# Varying a minibinder against an SDR family oxidoreductase

The target is an SDR family NAD(P)-dependent oxidoreductase from *Enterobacter hormaechei*.

Target sequence: MSHSERNIIITGAGSGIGAAAARAFSESGDRVHLFDLSQERLDDVAAQLKTVKTYQVDVTDAQRIRETIESIEKEVS

Starting binder: MKLIIREENGEIDKEIKEILIKVVEKAYEDGEIPPSIEDVEMVILQGKKERVHIIIQEYKESDEPYYSPLLTYLNKQ

Predicted structure:
């Protein structure tokens, strides 16, 4: 019960280990936030999952990452 | 190959660590990690909200330090 409302933000979620992690946490019942540079890869991953949201974010852009994480946290009660 | 899980602030939920360990092990077994990769590093950060966690993954091919703008952002005071 204690973990049913977790929010998991994953960088590089469009491929490789990031996509695998997204699937695993989604299967665990978590709300997953997928960050990747490619919206197409994010859409492909998200189509397989429930309770996910995608964010096209360049991980080298520290300000954009900061703003996106802050936006997510404002929506978390 | 070596799996390194690093927790940057506070104690991280053991279930999150266990899920990440399984994800990386499976990705390695499935051939999704190139053989040239010596280390897989997963950094788990506690967000400002208790229910938010950020997962950053990096592949290391050597012992040289990797400097991530995202990690720099999240470690600011």

All structures and changes in binding described here are computational predictions, unconfirmed by measurement.

## Ile33Val, Lys49Asp and Lys76Leu

In the starting binder, the first template, Ile33 touches target Ile17, and Lys76 lies near the like charge of target Arg66. Loop residue Lys49 hydrogen-bonds to the backbone of target Glu73 and Val76.

After these mutations, the predicted affinity is about the same, and the template stays. Val33 keeps its contact, Asp49 only grazes the target, and Leu76 makes no lasting contact. Binder Arg51 gains a hydrogen bond to target Val76, perhaps offsetting those lost.

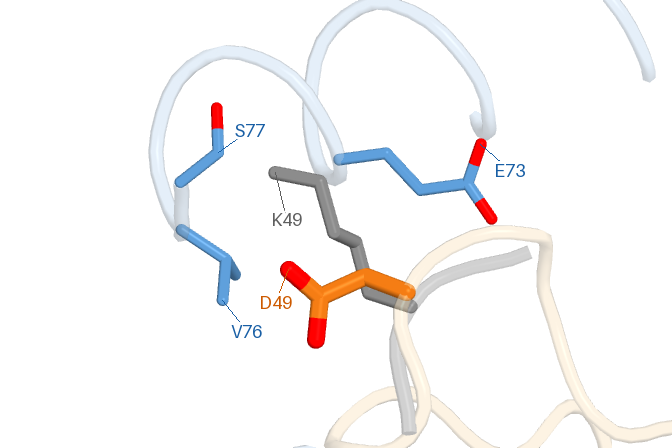
Lys49Asp beside target Glu73, Val76 and Ser77, with the old side chain gray, the new one orange and target residues blue. The close-ups each come from a single predicted structure, whose polar contacts are dashed; the text follows the consensus of the predictions, so the two can differ.

## Ile16Val, Lys49Ile and Arg51Asn

Ile16, in the binder's first helix, rests on target Arg6, Ile8 and Phe25. Lys49 meets target Glu73 and Val76, while Arg51, in the third strand, touches target Glu5 and pairs with the backbone of Asn7.

These mutations are predicted to spare affinity, and the template is unchanged. Val16 loses target Ile8, but Ile49 lies against target Glu73, Val76 and Ser77. Asn51 preserves the backbone pairing, which needs no particular side chain.

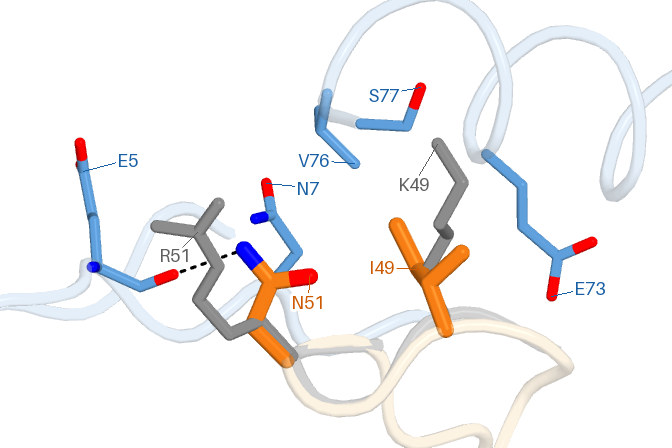
Arg51Asn and Lys49Ile with target Glu5, Asn7, Glu73, Val76 and Ser77.

## Arg51Ile, Ile54Ala and Tyr59Asp

Binder Arg51 pairs with target Asn7, and Ile54, on the same strand, packs against target Ile9 and Ile69. Loop residue Tyr59 has no regular partner.

This form of the binder is predicted to grip less tightly and is set aside. The binder shifts, and none of the new residues holds a contact. Alanine is probably too small to fill the hydrophobic space that Ile54 occupied.

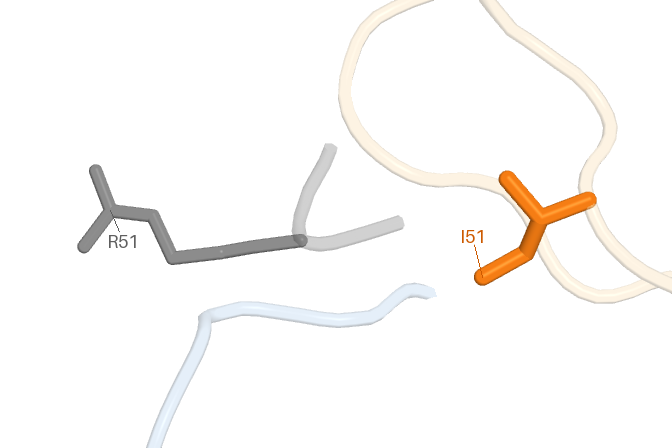
Arg51Ile, with the old binder overlaid on the new pose and no target residue near enough to draw.

## Lys48Phe, Arg51Tyr and Tyr73Trp

Binder Lys48 and Arg51 make backbone hydrogen bonds to target Glu73 and Asn7, respectively. Tyr73, in the binder's second helix, leans on target Arg66.

With these mutations, the modelled complex seems more loosely bound, so the template stands. In a shifted pose, Tyr51 reaches target Asn7, Ile9, Ile69 and Glu73, and Trp73 still touches target Arg66. However, Phe48 makes no stable contact and binder Lys49 loses its hydrogen bonds, which may outweigh the gains.

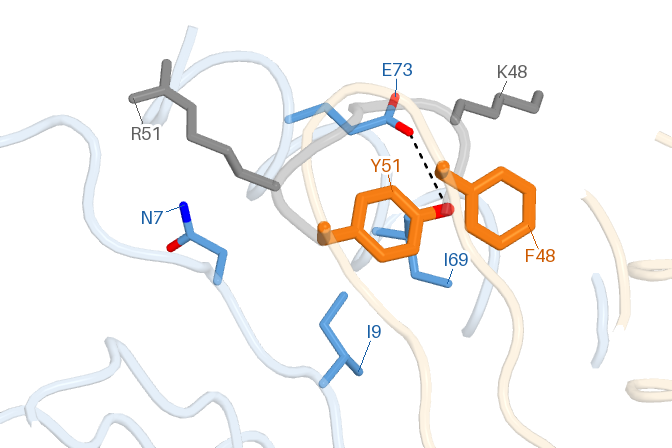
Arg51Tyr and Lys48Phe near target Asn7, Ile9, Ile69 and Glu73, with the old binder overlaid on the new pose.

## Asp13His, Arg51Ser and Ile54Asp

Binder Asp13 forms a salt bridge with target Arg6. Arg51 pairs with target Asn7, and Ile54 contacts target Ile9 and Ile69.

After these mutations, the predicted affinity is far lower, and the variant is dropped. No reliable pose emerges. A charged aspartate between target isoleucines would be costly to bury, and histidine removes the negative charge facing target Arg6, but these effects cannot be separated.

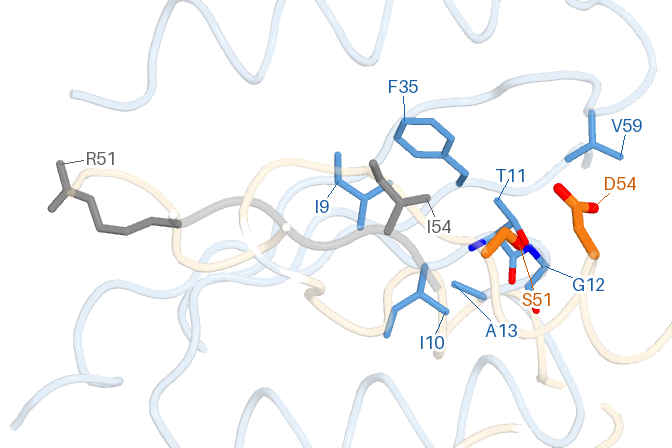
Arg51Ser and Ile54Asp overlaid on the template's pose, near target Ile9, Ile10, Thr11, Phe35 and Val59.

## Lys49Tyr, Arg51Ile and His53Val

Binder Lys49 meets target Glu73 and Val76, and Arg51 pairs with target Asn7. His53 pairs with the backbone of target Asn7 and Ile9 and touches Ile8.

These mutations boost predicted affinity, and the variant becomes the template. The strand slips by one residue, so binder Val52 takes over the pairing from position 53. Ile51 now packs against target Ile9, Glu73 and Val76, Val53 against target Ile9, and Tyr49 against target Glu73 and Ser77.

Branched hydrophobic residues favor strands and plausibly suit this nonpolar surface. Arg51Ile also appeared in a weaker variant, with Ile54Ala, so its value seems to depend on its neighbors.

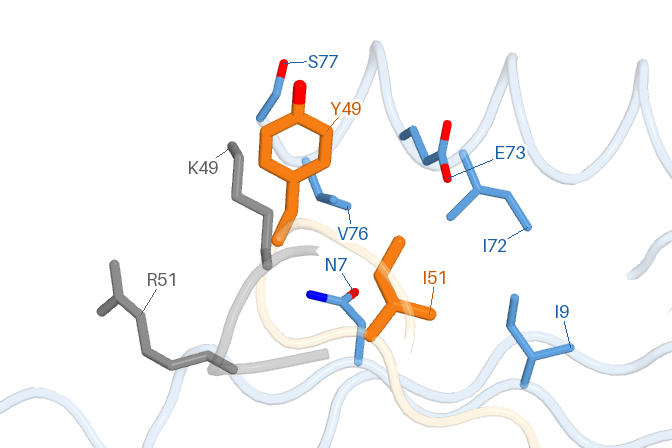
Arg51Ile and Lys49Tyr with target Asn7, Ile9, Ile72, Glu73, Val76 and Ser77, the old binder overlaid on the new pose.

## Ile19Gln, Ile51Arg and Tyr73Glu

Binder Ile19 touches target Phe25, Ile51 covers target Ile9, Glu73 and Val76, and Tyr73 rests on target Arg66 and Ile69.

This form is expected to grip the target less tightly and is not kept. Gln19 adds a hydrogen bond to target Ser28, and binder Glu73 a salt bridge to target Arg66. Yet Arg51 leaves target Ile9, and the strand returns to its earlier register. The polar gains apparently fail to repay the lost packing.

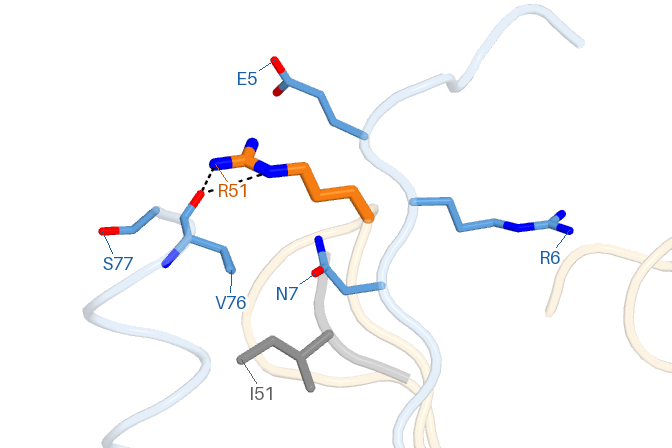
Ile51Arg with target Glu5, Arg6, Asn7, Val76 and Ser77, the old binder overlaid on the new pose.

## Glu32Leu, Tyr59Asp and Tyr73Trp

Binder loop residues Glu32 and Tyr59 have no persistent target contacts. Tyr73 lies against target Arg66 and Ile69.

With these mutations, the modelled complex seems more tightly bound, and this variant is the new template. Trp73 packs on target Ile69 and hydrogen-bonds to target Glu73, as its large ring and indole NH allow. Leu32 and Asp59 stay clear of the target. Tryptophan is the likeliest contributor, though it is not tested alone and made neither contact in the earlier, weaker variant containing it.

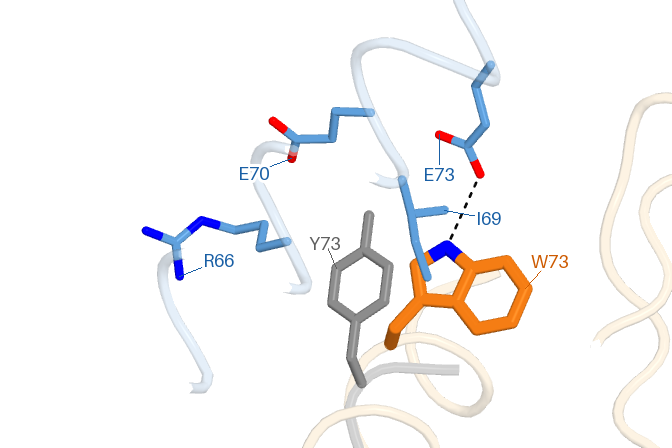
Tyr73Trp with target Arg66, Ile69, Glu70 and Glu73.

## Ile16Val, Glu50Val and Pro65Ala

Binder Ile16 touches target Arg6 and Phe25, and Glu50 pairs with the backbone of target Asn7. Pro65 sits in a loop without a steady partner.

After these mutations, the predicted affinity is much lower, and the template is retained. Val16 keeps its partners and Ala65 gains none. Val50 takes over target Ile9 and Glu73 from binder Ile51, suggesting that an extra hydrophobic residue draws the strand into a less favorable register.

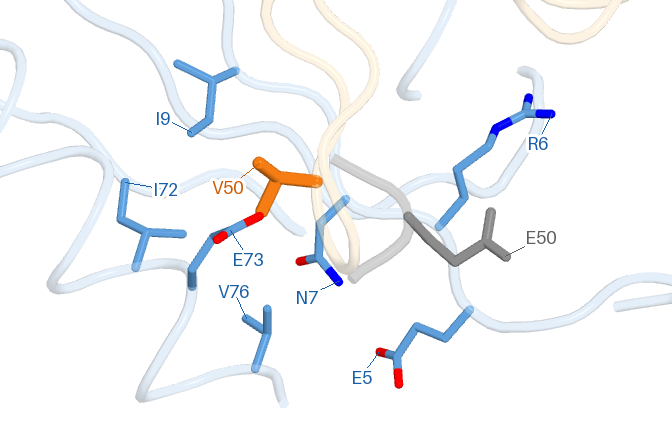
Glu50Val with target residues including Asn7, Ile9, Glu73 and Val76.

## Leu20Gln, Ile51Met and Ile56Val

Binder Leu20 packs against target Phe25, Ile51 against target Ile9, Glu73 and Val76, and Ile56 against target Ile17.

These mutations severely compromise predicted affinity and are discarded. Met51 still reaches target Ile9, and Val56 keeps its partner. Gln20 loses contact, however, and binder Ile16 also leaves target Phe25 as the pose shifts. A polar residue may unsettle this helix's hydrophobic face.

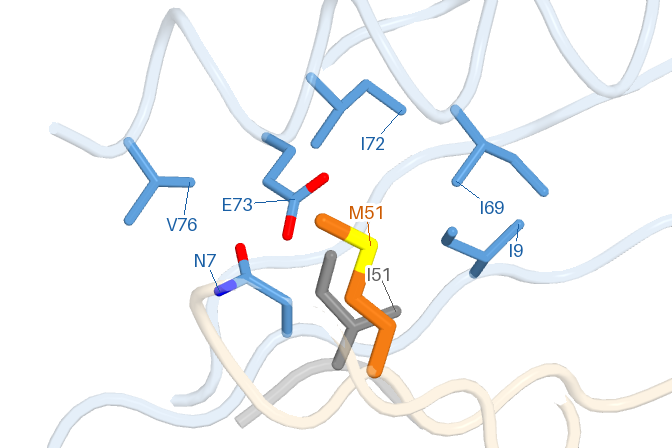
Ile51Met with target Asn7, Ile9, Ile69, Ile72, Glu73 and Val76.

## Ile19Trp, Val23Leu and Tyr49Thr

In the binder's first helix, Ile19 touches target Phe25, and Val23 fits against target Ala20 and Ala21. Tyr49 covers target Glu73 and Ser77.

This form is predicted to grip far less tightly, leaving the template in place. No trustworthy pose is obtained. Larger residues may crowd the two helices apart, while threonine lacks tyrosine's reach, but both explanations are tentative.

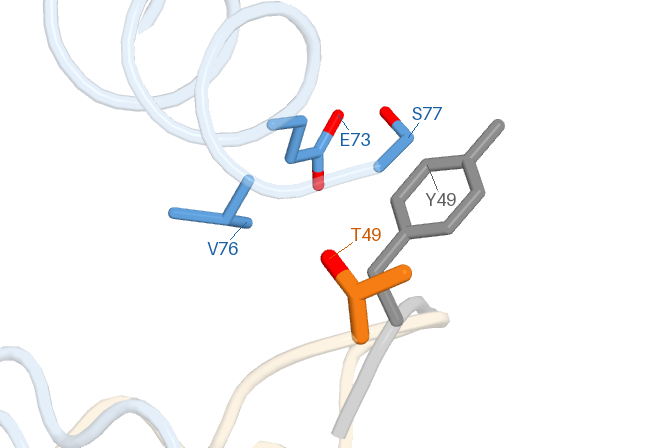
Tyr49Thr beside target Glu73, Val76 and Ser77.

## Tyr49Ser, Ile55Leu and Leu70Ile

Binder Tyr49 lies on target Glu73 and Ser77, and Ile55 only brushes target Thr11. Leu70, in the second helix, contacts target Val59 and Ile65.

With these mutations, the modelled complex seems much more loosely bound, and the variant is dropped. Leu55 gains contacts with target Thr11 and Ile17, but Ser49 scarcely reaches the target and Ile70 loses target Val59. Binder Glu50 replaces Ile51 against target Ile9, probably a poor exchange because it brings a negative charge near target Glu73.

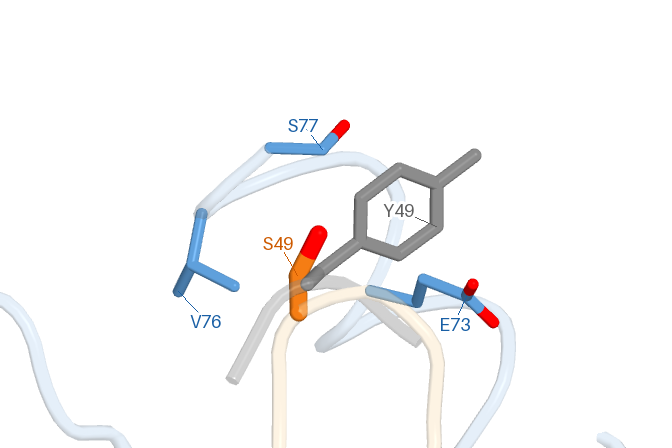
Tyr49Ser beside target Glu73, Val76 and Ser77.

## Ile33Arg, Tyr49Trp and Ile51Val

Binder Ile33 touches target Ile17. Tyr49 and Ile51 share target Glu73, with Ile51 also covering target Ile9 and Val76.

After these mutations, the predicted affinity is far lower, so the template stays. Arg33 loses the hydrophobic contact, and Trp49 makes only glancing contacts. Val51 now pairs with the backbone of target Asn7 and Ile9, displacing binder Val52. Even conservative changes may therefore help shift the strand.

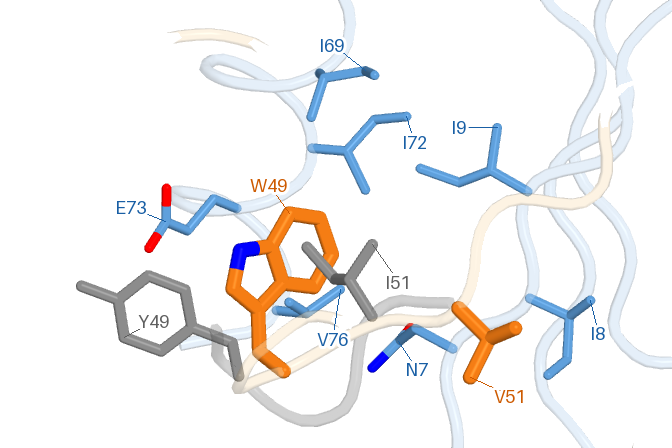
Tyr49Trp and Ile51Val with target residues including Asn7, Ile8, Ile9, Glu73 and Val76.

## Val40Pro, Tyr49Arg and Ile55Val

Val40, in the binder's second strand, touches target Ile17. Tyr49 rests on target Glu73 and Ser77, and Ile55 skims target Thr11.

These mutations sharply compromise predicted affinity and are not carried forward. Arg49 touches target Val76 and Ser77, and Val55 engages target Thr11. Pro40 loses contact, and binder Ile51 again yields target Ile9 to binder Glu50. Proline lacks a backbone NH and may distort the binder's sheet.

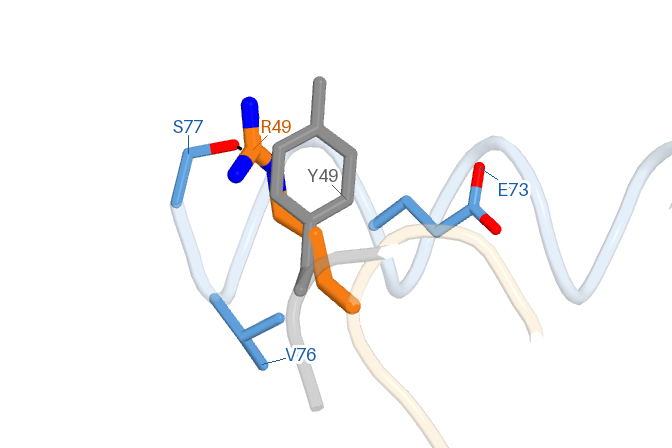
Tyr49Arg beside target Glu73, Val76 and Ser77.

## Glu15Asn, Met42Ser and Ile55Asp

Glu15, in the binder's first helix, forms a salt bridge with target Arg6. Strand residues Met42 and Ile55 lightly touch target Ile17 and Thr11, respectively.

This form is expected to grip far less tightly and is set aside. Its pose cannot be placed with confidence. Asparagine cannot supply the salt bridge, and the polar strand residues might destabilize the binder's own fold.

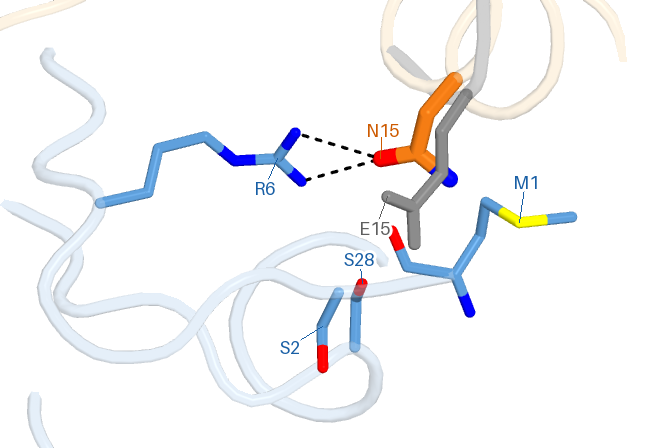
Glu15Asn with target Met1, Ser2, Arg6 and Ser28.

## Glu15Lys, Ile16Val and Glu50Gln

Binder Glu15 pairs its charge with target Arg6, Ile16 touches target Arg6 and Phe25, and Glu50 bonds to the backbone of target Asn7.

With these mutations, the modelled complex seems more loosely bound, and the template stands. Val16 and Gln50 preserve their contacts, whereas Lys15 hardly meets target Arg6. Charge reversal is a likely cause, although binder Asp13 forms a replacement salt bridge.

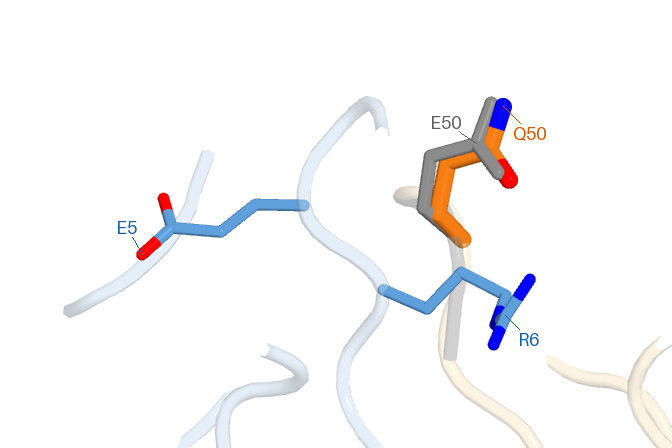
Glu50Gln with target Glu5 and Arg6.

## What the target wants from a binder

The best design carries Glu32Leu, Lys49Tyr, Arg51Ile, His53Val, Tyr59Asp and Tyr73Trp. It is predicted to bind far better than the starting binder, with a confidently modelled interface.

Final binder: MKLIIREENGEIDKEIKEILIKVVEKAYEDGLIPPSIEDVEMVILQGKYEIVVIIIQEDKESDEPYYSPLLTWLNKQ

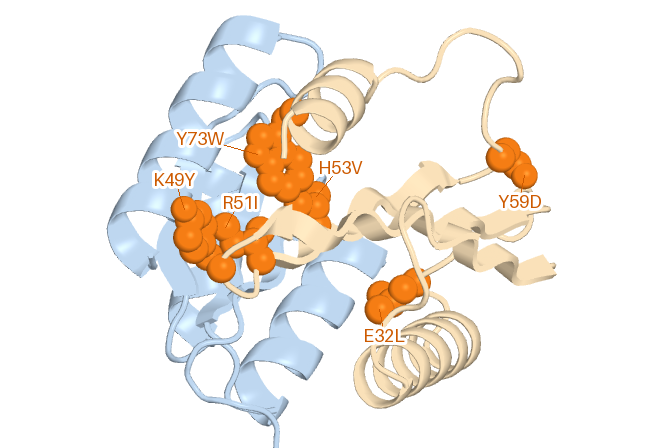
The final complex, with the target pale blue, the binder pale orange and side chains that differ from the start as orange spheres.

The predictions favor a binder strand that pairs with target Asn7, Ile9 and Thr11 through the backbones of binder Glu50, Val52 and Ile54. Branched hydrophobic residues at binder positions 51 to 54 cover target Ile8 and Ile9, with Ile51 also reaching target Val76. Binder Tyr49 lies on target Glu73 and Ser77.

On one flank, they favor aliphatic residues at binder positions 16, 19 and 20 against target Phe25, a compact Val23 against target Ala20 and Ala21, and an acidic residue at 15 facing target Arg6. Binder Ile33, Val40 and Ile56 surround target Ile17. On the other flank, binder Tyr66, Pro69 and Leu70 cover the patch around target Val59, Thr60 and Ile65, while Trp73 combines packing on target Ile69 with a hydrogen bond to target Glu73.

The predictions disfavor polar replacements at the hydrophobic contacts, extra bulk on the first helix, proline at binder position 40, positive charge facing target Arg6, and changes that pull binder Ile51 off target Ile9. Because every variant combines mutations, these preferences for individual positions remain inferences.